Designing a minibinder against a BadM/Rrf2 family regulator

The binder covers a largely helical surface of its target, a BadM/Rrf2 family transcriptional regulator from the PVC group. Nonpolar side chains line this surface, with polar and charged groups among them and loops at its edge. The binder is a 66-residue miniprotein that meets it mainly with two helices.

Target sequence: MFKYGKTAQNAISAMSYLAKVYDGGETKISSKEIAEERQLPQTLVAKLLVTLSQAGLVDGARGPNGGYWLAKAPKDIVLYDIVRLFEKGGSGAMCPFGPDWCGNGEPCPLHDQLVELDGNLMSFLERTSLAVFEIGSQAEAGSGDSACYI

Starting binder: SELAAAALRDARRAIRRTRRFVSDMRKRKIPLSPELYDFLSSYLSYAKMAAGLLDDEKIERIIRGN

Predicted starting complex, target first:
């Protein structure tokens, strides 16, 4: 069973804001702005950004015009790329009902349904990219930016 | 957009499947363990984050059958 805890959810939430405003890294976003827009503690966001930066998913710059941005286009970052950084039980996920999961003992009455839900979650995490969050940026990028005419 | 439509369909599917699972769990008198709660909450967080269909209160209500 894959585990998808609150830390991973908070990281996805923070990353979703960077995806929403993504413009190829031209706009730098502070940890304060991310925290305000996603209603997260700023110290938590700062800690998440360290992990995300070390994994190569976020870039940062120091200085008065510094901040953070996605290191890759939103379409190139799937949710699993984020989740795997904060969850340790990838291939060896714990059974939600204890050690009887997957027939290691007598299976629970909802075994087949839980296996189906787990499979749907994994498929979702692996095929869903941050592009789902950049609707505003995709619309603006496709609206004929005058810089593109030059 | 196709990505937004796909995300919305996946979110609605997740909600429907979770409600079905909770209904079956209640019919069989299976208790809601913390581990099961965490799993179901993770499954619904897609709808919360990508499609805007849920918040934490609605997720709690779906999982606890309210």
């Amino acid at each position: 069973m894959f585990k998808y805890g609150k830390t991973a959810q908070n990281a996805i939430s923070a990353m979703s804001y960077l995806a929403k405003v993504y413009d190829g890294g031209e706009t730098k976003i502070s940890s304060k702005e991310i925290a305000e827009e996603r209603q997260l503690p700023q110290t938590l966001v700062a800690k998440l950004l360290v992990t995300l930066s070390q994994a190569g998913l976020v870039d940062g710059a120091r200085g008065p015009n510094g901040g953070y941005w996605l290191a890759k286009a939103p379409k190139d970052i799937v949710l699993y790329d984020i989740v795997r950084l904060f969850e340790k039980g990838g291939s060896g996920a714990m059974c939600p009902f204890g050690p009887d999961w997957c027939g290691n003992g007598e299976p629970c009455p909802l075994h087949d349904q839980l296996v189906e839900l787990d499979g749907n979650l994994m498929s979702f995490l692996e095929r869903t990219s941050l592009a789902v969050f950049e609707i505003g940026s995709q619309a603006e990028a496709g609206s004929g930016d005058s810089a593109c005419y030059i | 957009s196709e990505l937004a439509a796909a995300a919305l369909r996946d979110a609605r599917r997740a909600i429907r499947r979770t409600r079905r699972f909770v209904s079956d769990m209640r019919k069989r008198k299976i208790p809601l363990s913390p581990e099961l709660y965490d799993f179901l909450s993770s499954y619904l967080s897609y709808a919360k984050m990508a499609a805007g269909l849920l918040d934490d209160e609605k997720i709690e209500r779906i999982i606890r059958g309210n």

All structures and outcomes here come from computational predictions assessed at the interface, not from measurements. Each trial mutates the best design so far and is compared with it.

Trial 1. Are E35->D and S42->A, both in the binder's second helix, bad news for binding? Prediction: No, good news: binding rises. Position 35 trades packing against target P96 for a salt bridge with target K3. Position 42 loses its hydrogen bond to the backbone of target Y4 but still packs against that residue. The binder shifts, bringing its F39 against target Y4 and L121. The two smaller side chains may allow a better fit, though neither can be credited alone. Both carry forward.

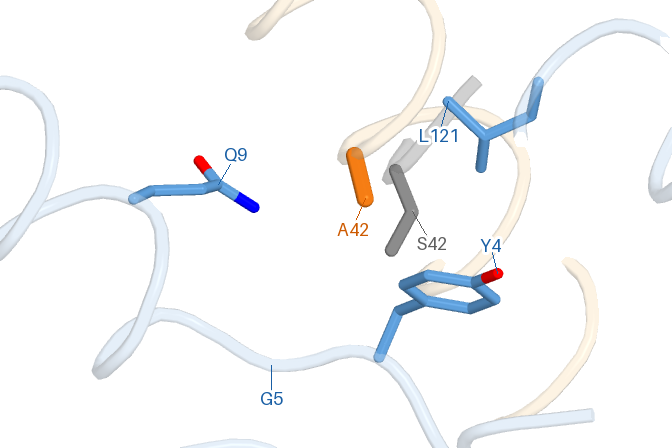
S42->A near target Y4, G5, Q9 and L121, with the old side chain gray, the new one orange and target residues blue. Dashes in these pictures mark polar contacts in a single prediction; the discussion ignores those that don't recur across predictions.

Trial 2. What is A47->F, in the second helix, likely to do to binding? Prediction: Likely enhance it. The alanine only grazes target F124, whereas phenylalanine packs against both F124 and L121. The ring probably covers greasy surface that a methyl group cannot reach. Binder R17 also gains a salt bridge with target E116, while binder D35 loses its bridge to target K3. F47 joins the best design so far.

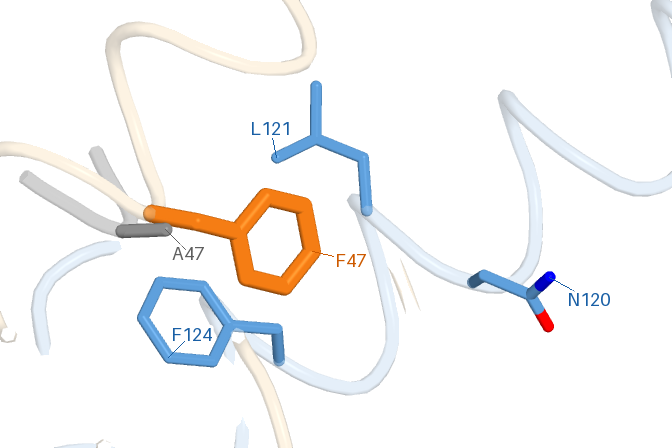
A47->F beside target N120, L121 and F124.

Trial 3. In what direction, if any, would Y46->F, in the second helix, move binding? Prediction: No direction; it stays about put. The tyrosine sits among target Y4, Q9, I12, V83, L121 and L125. Phenylalanine keeps most of these neighbors, losing V83 and L125 but adding A8. The hydroxyl appears dispensable in this mostly nonpolar pocket. With no gain, Y46 stays.

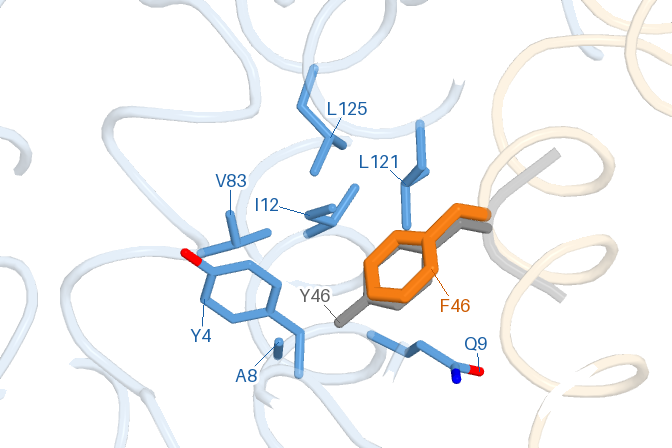
Y46->F among target Y4, A8, Q9, I12, V83, L121 and L125.

Trial 4. Which direction does binding move with D10->N, in the first helix? Prediction: Nowhere; it stays roughly flat. The neutral amide gives up aspartate's salt bridge with target R127 but still packs against target F124. The bridge may be worth little, as is common where water competes for charged groups. D10 remains.

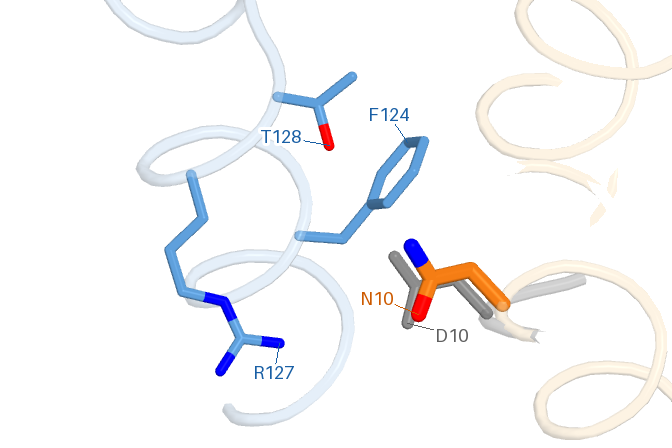
D10->N near target F124, R127 and T128.

Trial 5. Does A50->K, in the second helix, leave the binder's affinity intact? Prediction: No, affinity drops. Alanine rests against target F124, but lysine loses that contact and only brushes target C148. Next door, binder M49 leaves target Q9, I12 and S13 for F124 and F133. A long, charged side chain seems to fit poorly here and to disturb its neighbor. The mutation is dropped.

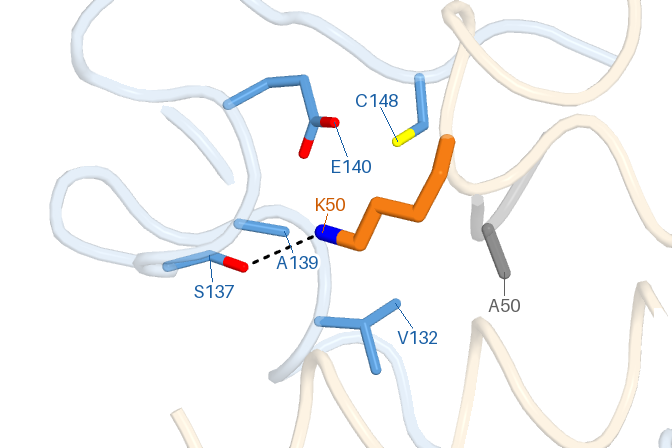
A50->K near target V132, S137, A139, E140 and C148, with the old binder overlaid on the new pose.

Trial 6. Is A51->L, in the loop after the second helix, bad news for binding? Prediction: Yes, binding suffers. Alanine makes glancing contact with target Y149, and leucine finds no lasting partner. Elsewhere, binder R17 loses its hydrogen bond to target N120, and binder F39 leaves target L117. The added bulk may unsettle the fit, although the local contacts do not show how. A51 stays.

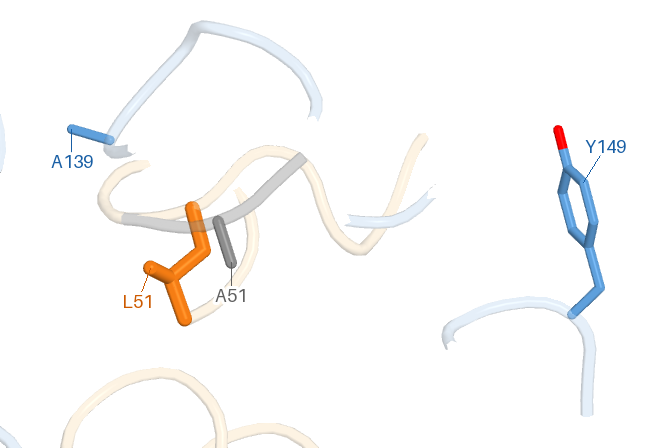
A51->L near target A139 and Y149.

Trial 7. What are F21->L in the first helix, with Y46->N and K48->V in the second, likely to do to binding? Prediction: Likely little or nothing. L21 keeps target L110 and Q113 but no longer reaches L114 and L117. N46 holds only target L121 and L125 from the tyrosine's pocket. V48, however, packs against target Y149, where lysine merely skimmed C148, and binder M49 adds target F133. These gains may offset the loss of two rings. None of the mutations is kept.

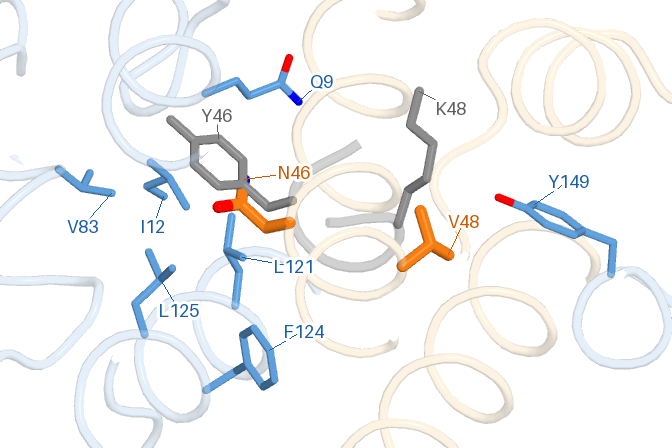
Y46->N and K48->V with target Q9, I12, V83, L121, F124, L125 and Y149.

Trial 8. In what direction, if any, would R28->E in the first helix, with F39->V and Y46->N in the second, move binding? Prediction: Sharply downward. Position 28 loses its faint touch on target P109. V39 keeps target F2 and picks up M1 but loses L114 and L117, while N46 retains only target L121. The binder also shifts. Since Y46->N is tolerated in trial 7, the lost ring at 39 is a plausible culprit, but the charge reversal or the combination could also be responsible. All three are discarded.

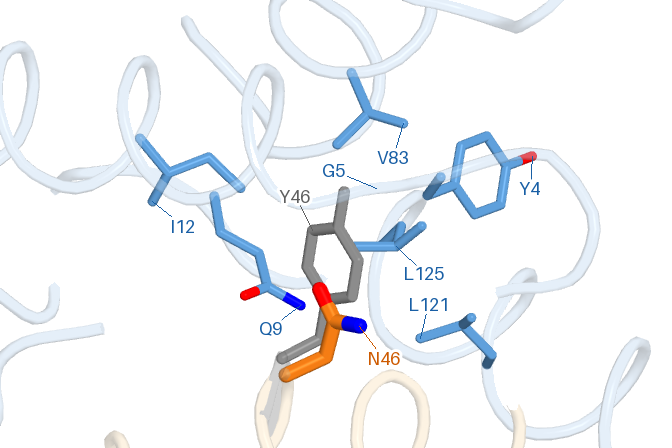
Y46->N among target Y4, G5, Q9, I12, V83, L121 and L125.

Trial 9. Which direction does binding move with A50->E, in the second helix? Prediction: Steeply downward. Glutamate leaves target F124 for S146, and binder M49 again loses target Q9, I12 and S13. Both charges now fare badly here, which suggests that this spot prefers a small, nonpolar side chain, though size and charge are not tested separately. A50 stays.

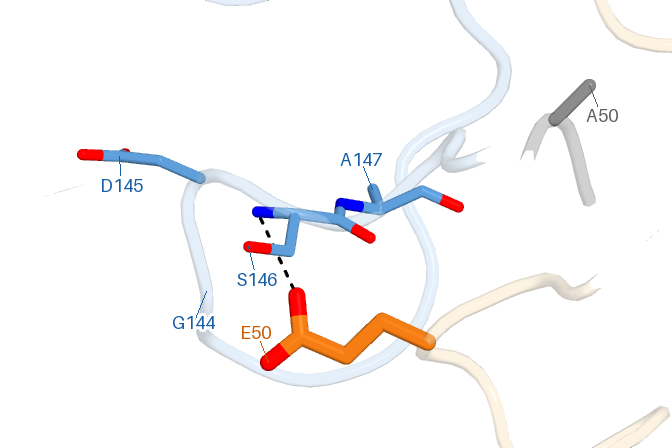
A50->E near target G144, D145, S146 and A147, with the old binder overlaid on the new pose.

Trial 10. Do D10->Y in the first helix, I30->Y in the connecting loop and F39->D in the second helix leave affinity intact? Prediction: No, affinity drops heavily. The model cannot place this binder reliably, so its new contacts are unknown. Beforehand, D10 pairs with target R127, I30 rests on target F97 and L110, and F39 lies against target F2, L114 and L117. Putting a carboxylate on that last greasy patch should be costly, but any of the three could contribute. None carries forward.

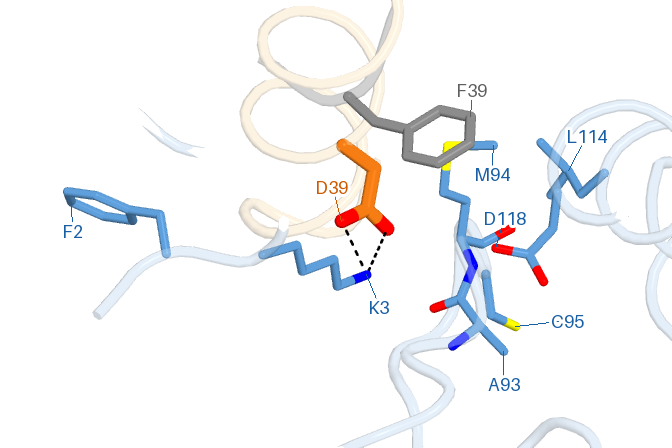
F39->D near target F2, K3, C95, L114 and D118.

Trial 11. Are A4->K in the first helix and G52->N in the loop after the second bad news for binding? Prediction: Yes, binding weakens. Neither original residue has a stable target contact; afterward, K4 just grazes target V132 and N52 still has none. Yet the binder shifts, its L3 leaving target A131 and its R17 leaving target N120. Glycine allows unusual backbone angles, so replacing it might reshape the loop, but the pair leaves the cause open. Both are set aside.

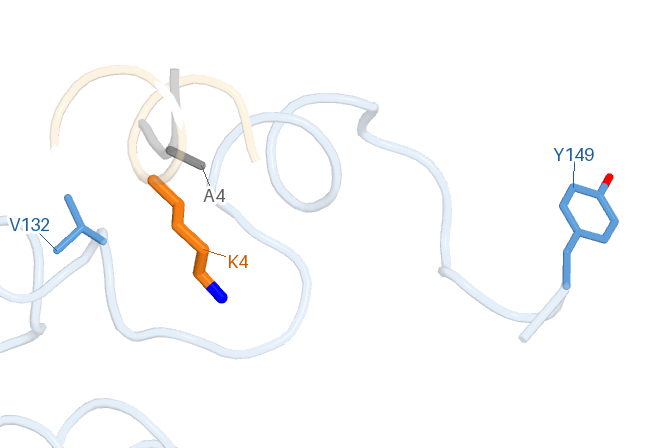
A4->K near target V132 and Y149.

Trial 12. What is M49->I, in the second helix, likely to do to binding? Prediction: Likely diminish it. Methionine packs against target Q9, I12, S13 and I150. Isoleucine keeps the first two and exchanges the others for F133. Both side chains are nonpolar, so shape is the probable issue: a flexible, unbranched chain may follow this surface better than a short, branched one. M49 stays.

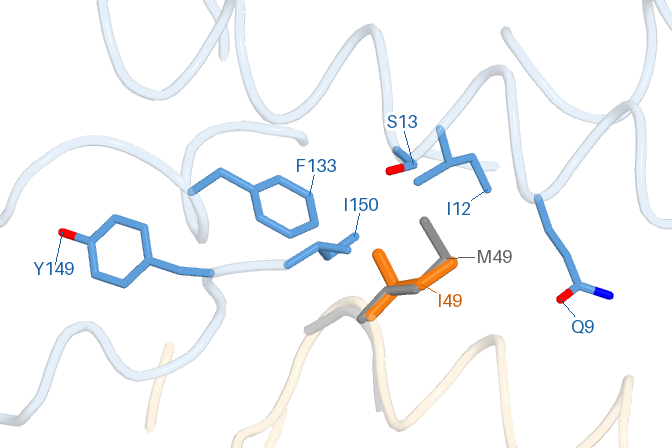
M49->I among target Q9, I12, S13, F133, Y149 and I150.

Trial 13. In what direction, if any, would A42->S and F47->A, both in the second helix, move binding? Prediction: Downward. Serine packs against target Y4 and hydrogen-bonds to Q9, both of which alanine only skims. Position 47, however, loses target L121 and nearly all contact with F124. The binder shifts, and its R17 loses its bonds to target E116 and N120. In light of trial 2, the missing ring probably outweighs the new hydrogen bond. Neither reversal is kept.

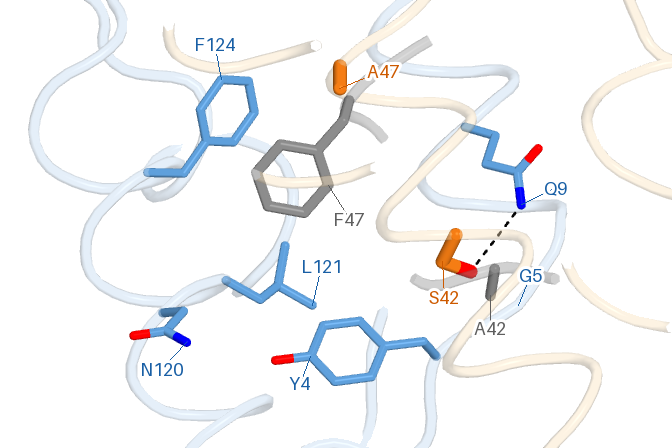
A42->S and F47->A with target Y4, G5, Q9, N120, L121 and F124.

Trial 14. Which direction does binding move with D10->E and D24->K in the first helix, plus A42->G in the second? Prediction: Upward. E10 preserves aspartate's packing on target F124 and its salt bridge with R127. K24 lies against target Q113, which aspartate scarcely reaches. G42 makes a backbone hydrogen bond to target Q9, perhaps because removing the side chain lets the helix approach. Binder R17 loses its hydrogen bond to target N120. The credit cannot be divided, and all three enter the best design so far.

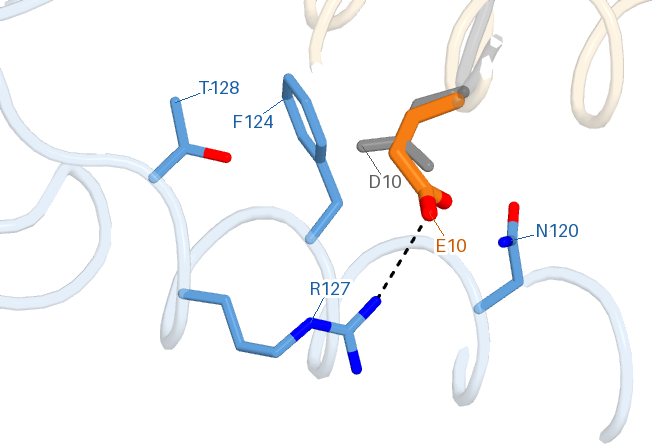
D10->E beside target N120, F124, R127 and T128.

Trial 15. Does D35->E, in the second helix, leave affinity intact? Prediction: Yes, affinity is essentially intact. The longer glutamate turns a light touch on target P96 into packing, while binder R17 loses its salt bridge with target E116. Either acid seems acceptable at this edge of the interface. D35 remains.

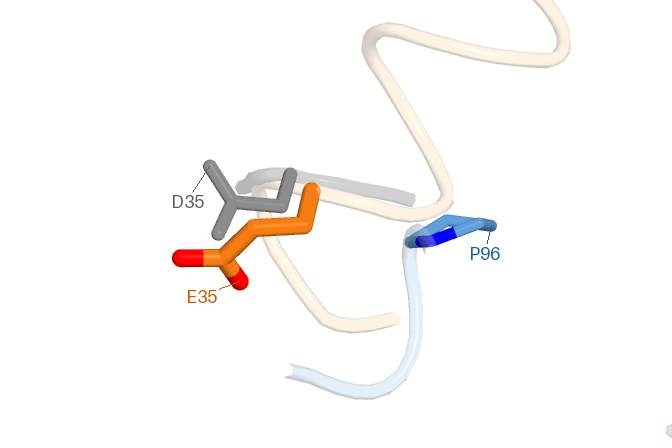
D35->E beside target P96.

Trial 16. Is A4->K, in the first helix, bad news for binding? Prediction: No, it is neutral news. Alanine brushes target S137, and lysine brushes S137 and V132, so the position stays peripheral. This points toward G52->N as the trouble in trial 11, although the surrounding design has since changed. A4 stays.

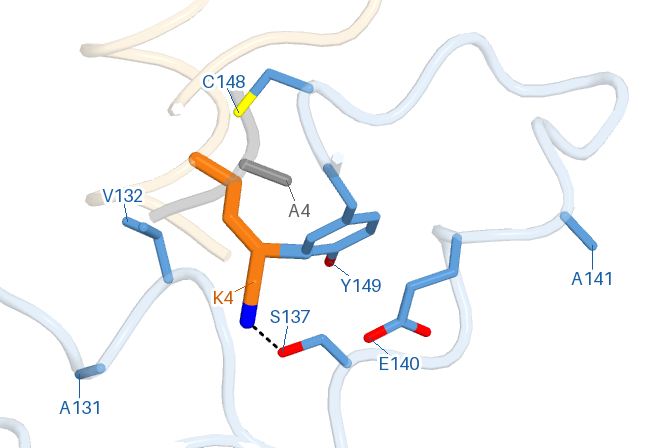
A4->K near target A131, V132, S137, E140 and A141.

The overall best design comes from trial 14 and differs from the start by D10->E, D24->K, E35->D, S42->G and A47->F. It is predicted to bind far better than the starting binder, with a confidently modelled interface.

Final binder: SELAAAALREARRAIRRTRRFVSKMRKRKIPLSPDLYDFLSGYLSYFKMAAGLLDDEKIERIIRGN

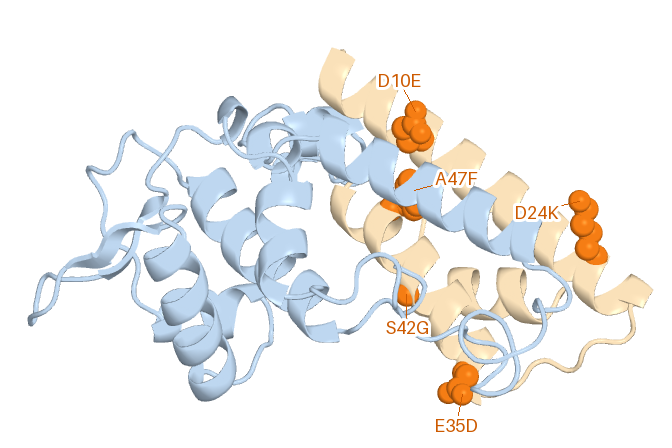
The final complex, with the target pale blue, the binder pale orange and side chains that differ from the start as orange spheres.

For this target, the predictions favor broad nonpolar coverage. Binder F47, against target L121 and F124, is the one gain traced to a single mutation. Binder F21, F39 and Y43 cover the patch around target L114 and L117, while binder M25, I30 and L36 cover the region of target P96, F97 and L110. Position 46 accepts either tyrosine or phenylalanine, and smaller residues at 21 and 46 are tolerated in one combination. Position 49 prefers methionine to isoleucine, and 50 and 51 do best as alanine.

Among the polar contacts, the predictions favor E10 facing target R127, K24 against target Q113 and G42 close to target Q9, though only as a set. Binder R17 and R20 pair with target E116. The changes to avoid are long, charged side chains at 50, leucine at 51 and loss of the ring at 47. On evidence from combined mutations only, the predictions also argue against a small or charged residue at 39 and against replacing G52.